Student: A tyrosine sits on a strand among valines and glutamates at this site on the glycine cleavage system H protein from Euthyneura.

The target sequence is: MAASAIRKFSLTLFTSKVPFSSKVIASFQCQKRAFSFSKCLADRLYTDKHEWIVIVNGKGTVGISNYAQEQLGEIVYVETPALGTTLNPQDVSGCLESVKAASEVYSPVGGTVTEVNSKLASEPALVNSSPLLEGWLYKLDVAPGTNTKELMNEEAYKAFLETIVH

The starting minibinder, 69 residues long, is: ENALAVKFREVFRRIMGFFDDEFTEEEKEYLYRLAERKAKKIKSKKEFRKAFRAVREEVLELLERKARQ

Backbone model:
Amino acid sequence: MAASAIRKFSLTLFTSKVPFSSKVIASFQCQKRAFSFSKCLADRLYTDKHEWIVIVNGKGTVGISNYAQEQLGEIVYVETPALGTTLNPQDVSGCLESVKAASEVYSPVGGTVTEVNSKLASEPALVNSSPLLEGWLYKLDVAPGTNTKELMNEEAYKAFLETIVH
Amino acid sequence: ENALAVKFREVFRRIMGFFDDEFTEEEKEYLYRLAERKAKKIKSKKEFRKAFRAVREEVLELLERKARQ
């Protein structure tokens, strides 16, 4: 074998075949990306009232933004919608009570409520510690023909926050 | 005793746990007695929110008075 071909072929193929350490690295990165990518596999969309929604196959999951939970302070009670409730966009869907304030939750889209986060009855602080993941509020079957063009993606929401933060 | 009153007392204890070191035992007794009077009147979710917000306002106002001294 030519010395040039051996060096490039052996090095490239050996690293491309992914020795067991490369598979461990890929598995570790996959686990980290799985935690981040479960958030990023579908776009998170925001309202100007600081609710978010993630829609996957017509199923929406709703929560509040990190900014919203920071402004509210320690959440002590969460009121979620009843299962089977039909919501229109911007309908009041719930309420958050904190140590210092209350806030209504407005549904980002219309649909029929299919699930509520039952952990929030005993652990309302999940909304503070994990607002984008474990602290979700409810899920709904998104109404057919729903238009999300008026919702903000991550970049637009970040820009929006810069317009209102002092 | 109904489920809303039980939940109200639970939620109020969360508030008091957050501020536990800020109050004397006499102040805690006052706040718990106020919360109990409110809990006994709760018959709906609307009444729950009104009662909770009233008790929270009392807690925060007492904290503010103490901070001014």

How do they meet?

Tutor: All structures and binding effects here are model predictions, so experiments might show something different. The binder's first helix lies across the target's Val76, Tyr77 and Val99. Its third helix adds phenylalanines against Val76 and Tyr77, and arginines that pair with the target's Glu79 and Glu97.

Student: What do Arg14→Ile and Arg53→Tyr do to the binder?

Tutor: Predicted affinity is far lower, and the starting design remains the current lead. Arg14 hydrogen-bonds to the target backbone at Val76, Ala121 and Ser122, while Arg53 forms a salt bridge with target Glu97. The replacements cannot reproduce these interactions, which may explain the loss, but the mutant has no reliable bound structure to inspect.

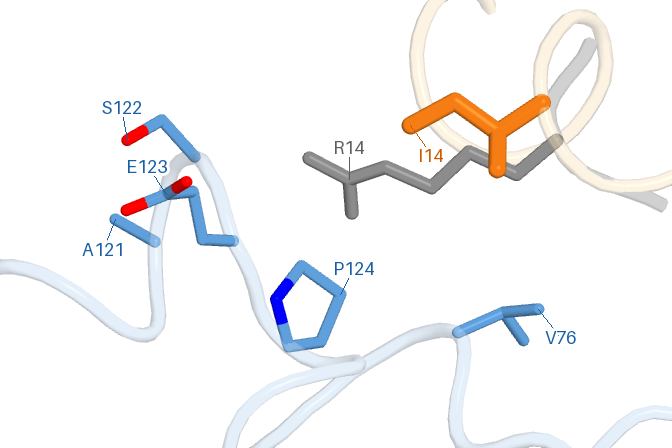
Arg14→Ile is overlaid on the earlier pose near target Val76, Ala121 and Ser122, with the old side chain gray, the new one orange and target residues blue. In every panel, a dashed line is a polar contact in that particular model; a bond that most other predictions lack is treated as absent in the text.

Student: What about Phe52→His with Leu60→Tyr?

Tutor: This is a much poorer predicted binder, with no dependable placement. In the current lead, Phe52 rests on target Val76 and Glu97, and Leu60 on target Lys100. Polar histidine may cover the valine poorly, or tyrosine may be too bulky.

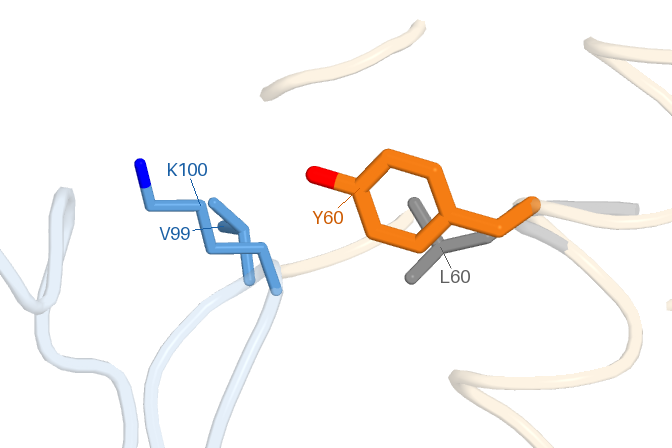
Leu60→Tyr is overlaid on the earlier pose beside target Val99 and Lys100.

Student: And Lys7→Glu with Phe19→Tyr?

Tutor: The mutant is predicted to bind more tightly and becomes the current lead. Glu7 still touches target Tyr77, though lysine's hydrogen bond to the target's Ala121 backbone is gone. Tyr19 keeps the contact with target Val99 and adds a hydrogen bond to its backbone. The new hydroxyl plausibly helps, but either mutation could be responsible.

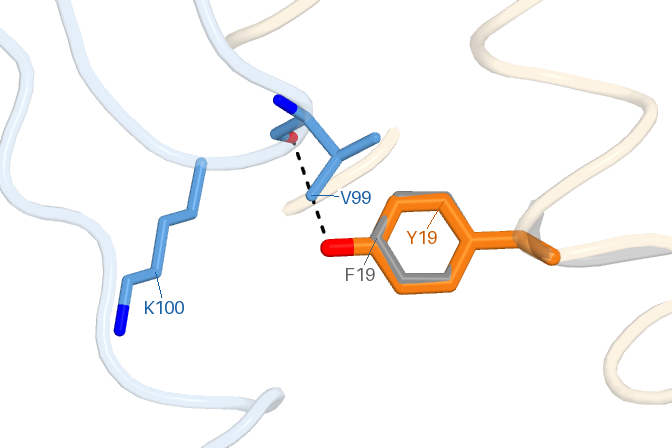
Phe19→Tyr appears near target Val99 and Lys100, with the old binder overlaid on the new pose.

Student: How do Ile15→Leu and Leu34→Arg fare?

Tutor: Together they are predicted to improve binding, and both carry forward. Leu15 touches target Val99, whereas isoleucine also reaches Val76. Position 34, on the second helix, makes no lasting target contact either way. Elsewhere, binder Lys45 and Arg49 gain contacts with target Glu79 and Cys95 respectively, so the helices may settle differently.

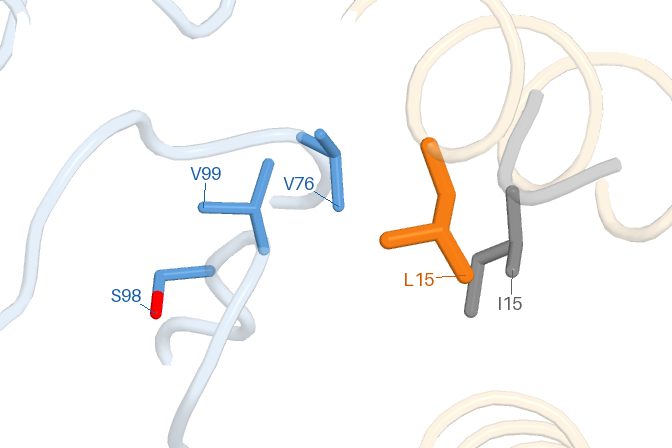
Ile15→Leu is shown with target Val76, Ser98 and Val99.

Student: What happens with Val11→Ala and Phe18→Tyr?

Tutor: Predicted affinity is higher, making this the current lead. Ala11 keeps target Tyr77 but gives up Val76, and Tyr18 lies against target Glu74 and Val99, as phenylalanine does. Binder Glu7 gains a hydrogen bond to Tyr77, while Arg53 loses its packing against target Glu97 but retains the salt bridge. Perhaps alanine lets the helix sit closer, or tyrosine suits the partly polar edge.

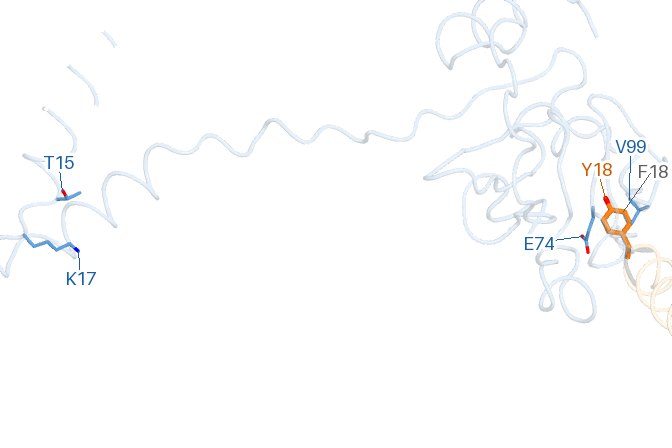
Phe18→Tyr is shown with target Glu74 and Val99.

Student: What about Glu7→Lys with Lys45→Pro?

Tutor: The pair is predicted to be neutral and is not kept. Lys7 touches target Tyr77 without the hydrogen bond. Pro45 only grazes target Glu79 and lacks lysine's bond to the target's Thr80 backbone. Both hydrogen bonds therefore seem dispensable.

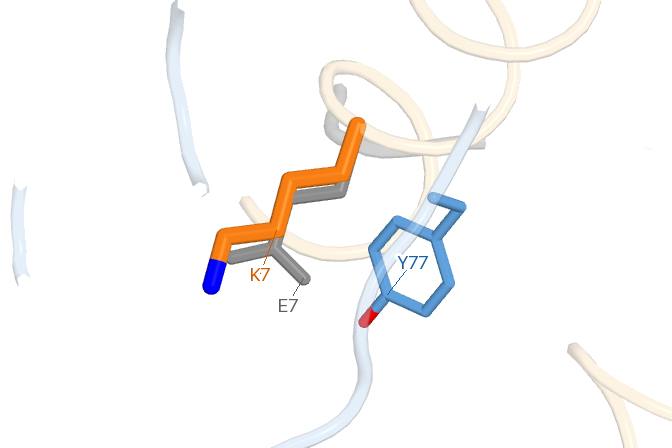
Glu7→Lys is shown beside target Tyr77.

Student: And Ala11→Thr with Leu15→Phe?

Tutor: This mutant is predicted to bind far more weakly, and its position on the target is uncertain. Ala11 and Leu15 face target Tyr77 and Val99 respectively, so enlarging them may crowd the first helix off that surface.

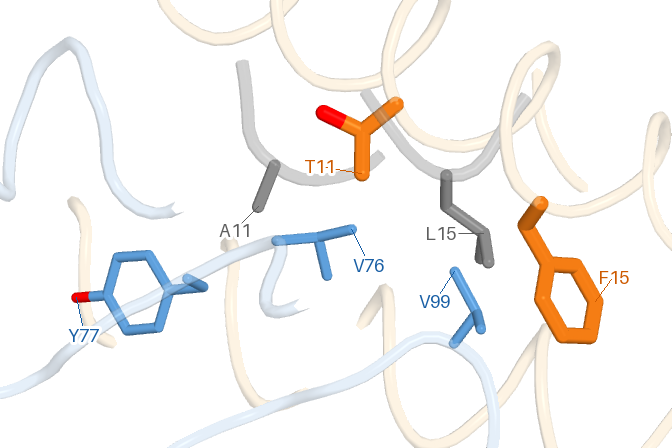
Leu15→Phe and Ala11→Thr are shown with target Val76, Tyr77 and Val99.

Student: What comes of Arg37→Glu and Phe48→Leu?

Tutor: Predicted affinity is about the same, so the current lead stays. Position 37 has no persistent target contact with either charge. Leu48 meets target Tyr77 as phenylalanine does, suggesting that an aromatic ring is optional here. Binder Arg53 also regains its packing against target Glu97.

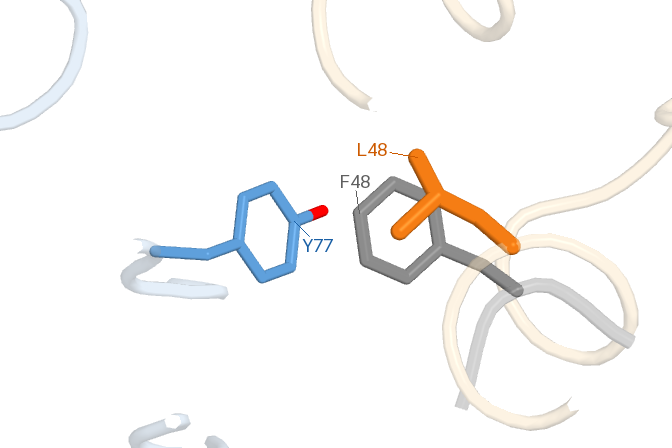
Phe48→Leu is shown beside target Tyr77.

Student: How about Arg14→His with Arg53→Lys?

Tutor: They are predicted to impair binding severely, leaving no trustworthy bound arrangement. Histidine probably cannot span Arg14's bonds to the target backbone at Val76 and Ala121. Lysine keeps the charge but may not bridge target Glu97 and Glu104 as Arg53's broad guanidinium group does. Since both arginines change together again, their contributions cannot be separated.

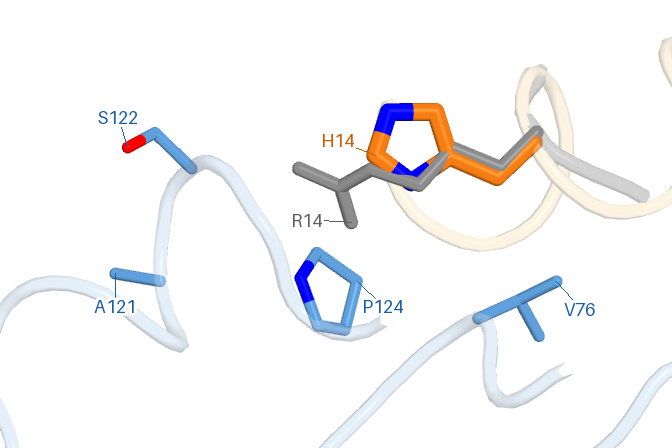
Arg14→His is overlaid on the earlier pose near target Val76, Ala121, Ser122 and Pro124.

Student: What do Leu15→Ala and Leu60→Phe do?

Tutor: They give a much poorer predicted binder. Ala15 only brushes target Val76 and Val99, losing leucine's firm contact with Val99. Phe60 meets target Lys100 more fully than leucine does, yet binder Arg53 loses its salt bridge to target Glu97, and Arg56 its bond to the target's Ala101 backbone. New contacts, including a salt bridge from binder Arg49 to target Glu104, apparently fail to compensate.

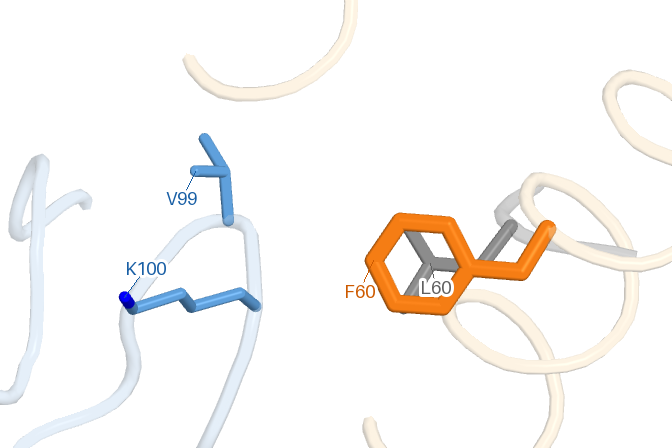
Leu60→Phe is shown with target Val99 and Lys100.

Student: And Ala11→Thr with Lys50→Glu?

Tutor: The pair is predicted to be strongly deleterious, and no convincing complex emerges. Ala11 touches target Tyr77, while Lys50 has no stable partner on the target. Threonine is suspect in a second mutant, and since similarly sized valine fits earlier designs, its hydroxyl may be the trouble. Added negative charge facing an acidic site could also matter.

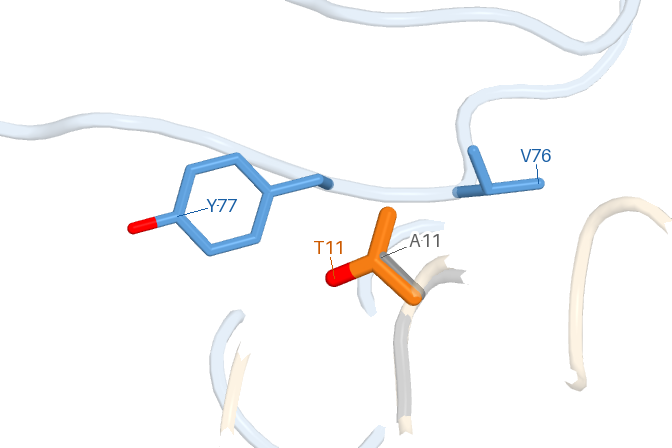
Ala11→Thr is overlaid on the earlier pose beside target Val76 and Tyr77.

Student: What about Glu7→Arg and Arg49→Pro?

Tutor: Predicted affinity is lower. Arg7 stays against target Tyr77, trading the hydrogen bond there for one to the target's Val78 backbone. Pro49 loses arginine's salt bridge to target Glu79 and its contact with Cys95, and binder Arg56 slips off target Val99. The lost charge pair and proline's tendency to distort helices are both plausible causes.

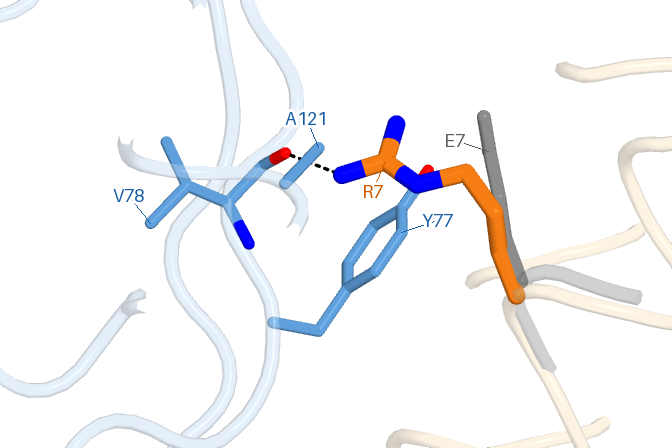
Glu7→Arg is shown with target Tyr77, Val78 and Ala121.

Student: How does Glu7→Lys fare alongside Glu61→Asp?

Tutor: Predicted binding is essentially unchanged, and neither mutation is kept. Lys7 again touches target Tyr77 without a hydrogen bond, and position 61 makes no regular target contact either way. Position 7 seems to accept either charge.

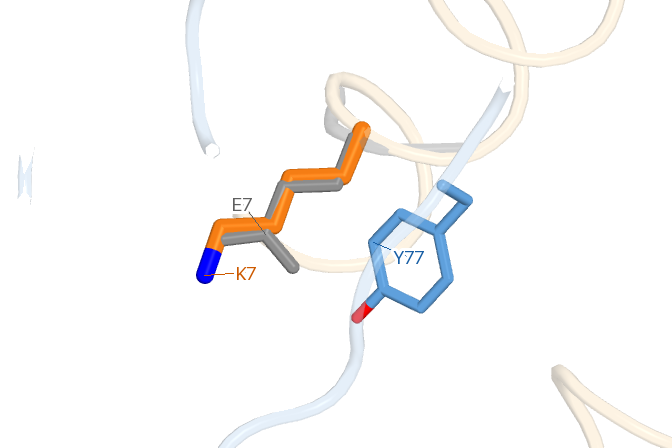
Glu7→Lys is drawn next to target Tyr77.

Student: And Glu7→Tyr with Tyr18→Leu?

Tutor: Predicted affinity is far lower, and the mutant cannot be placed reliably. A rigid ring at position 7 might crowd target Tyr77, glutamate's hydrogen-bond partner, while leucine might cover target Glu74 and Val99 less well than Tyr18.

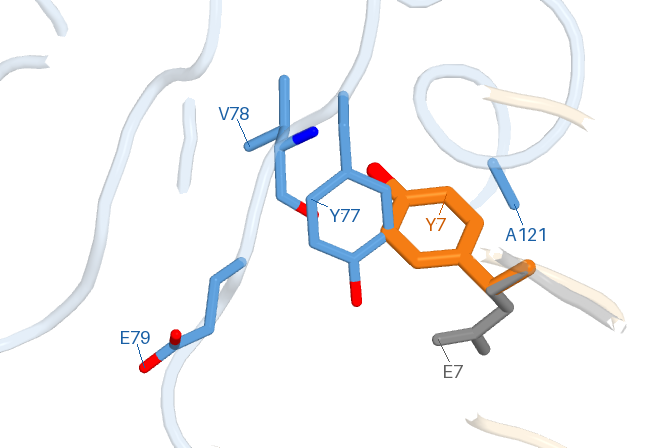
Glu7→Tyr is overlaid on the earlier pose near target Tyr77, Val78, Glu79 and Ala121.

Student: What if Tyr18→Leu comes with Tyr19→Phe?

Tutor: That mutant is predicted to bind more weakly. Leu18 still reaches target Glu74 and Val99, and Phe19 still touches Val99 but cannot hydrogen-bond to its backbone. This fits a useful role for Tyr19's hydroxyl, though losing the ring at 18 may contribute.

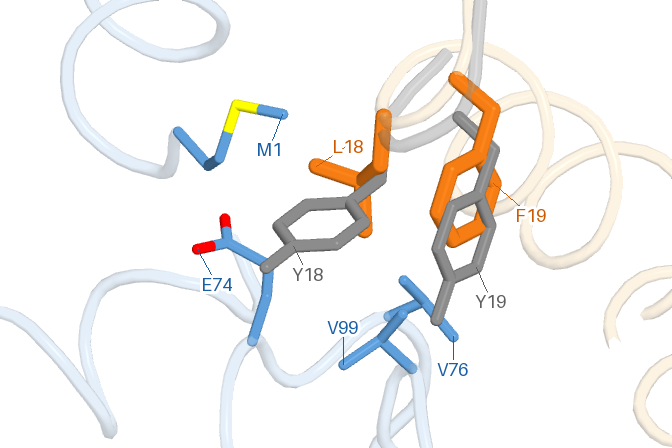
Tyr18→Leu and Tyr19→Phe are shown with target Glu74, Val76 and Val99.

Student: What do Ala11→Gly and Phe48→Val do?

Tutor: They are predicted to impair binding. Gly11 loses target Tyr77 and scarcely reaches Val76. Val48 still meets Tyr77 and binder Phe52 now joins it, but Glu7's hydrogen bond to that tyrosine disappears. Both replacements are smaller and less suited to helices, which may loosen the fit.

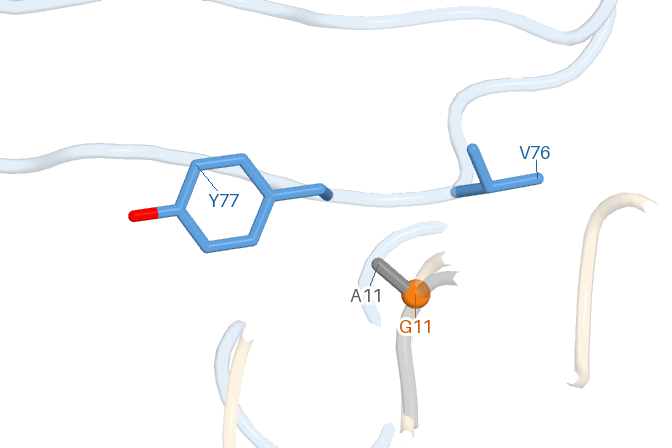
Ala11→Gly appears near target Val76 and Tyr77, with the old binder overlaid on the new pose.

Student: Which design is best overall?

Tutor: The current lead, with Lys7→Glu, Val11→Ala, Ile15→Leu, Phe18→Tyr, Phe19→Tyr and Leu34→Arg. It is a far better predicted binder than the start, and its interface is modelled with confidence.

Its sequence is: ENALAVEFREAFRRLMGYYDDEFTEEEKEYLYRRAERKAKKIKSKKEFRKAFRAVREEVLELLERKARQ

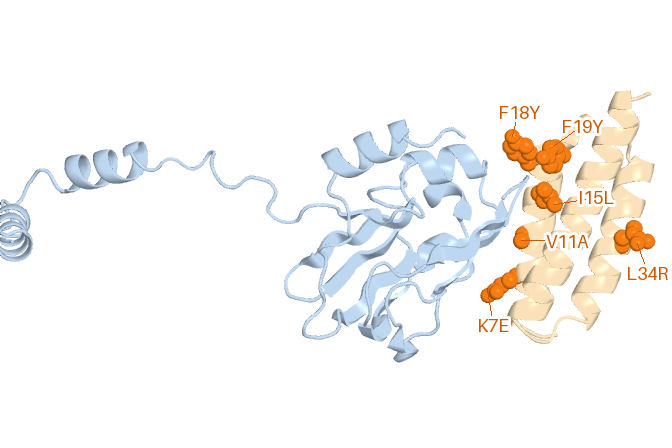
The whole final complex shows the target in pale blue and the binder in pale orange, with side chains that differ from the start as orange spheres.

Student: So what does this target want from a binder?

Tutor: The predictions favor close packing over the target's Val76, Tyr77 and Val99, bordered by hydrogen bonds and salt bridges. On the binder's first helix, that means small Ala11, Arg14 reaching the target backbone, medium-sized Leu15, and tyrosines at 18 and 19 around Val99. On the third, it means phenylalanine or leucine at 48, hydrophobic Phe52, and arginines at 49, 53 and 56 facing the target's Glu79, Glu97 and Glu104. Binder position 7 takes glutamate or lysine.

Because the mutations come in pairs, individual preferences remain inferences. Still, the predictions argue against replacing the binder's Arg14 and Arg53 together, and against tyrosine at 7, threonine or glycine at 11, alanine or phenylalanine at 15, leucine at 18, proline at 49, histidine at 52 and aromatic rings at 60.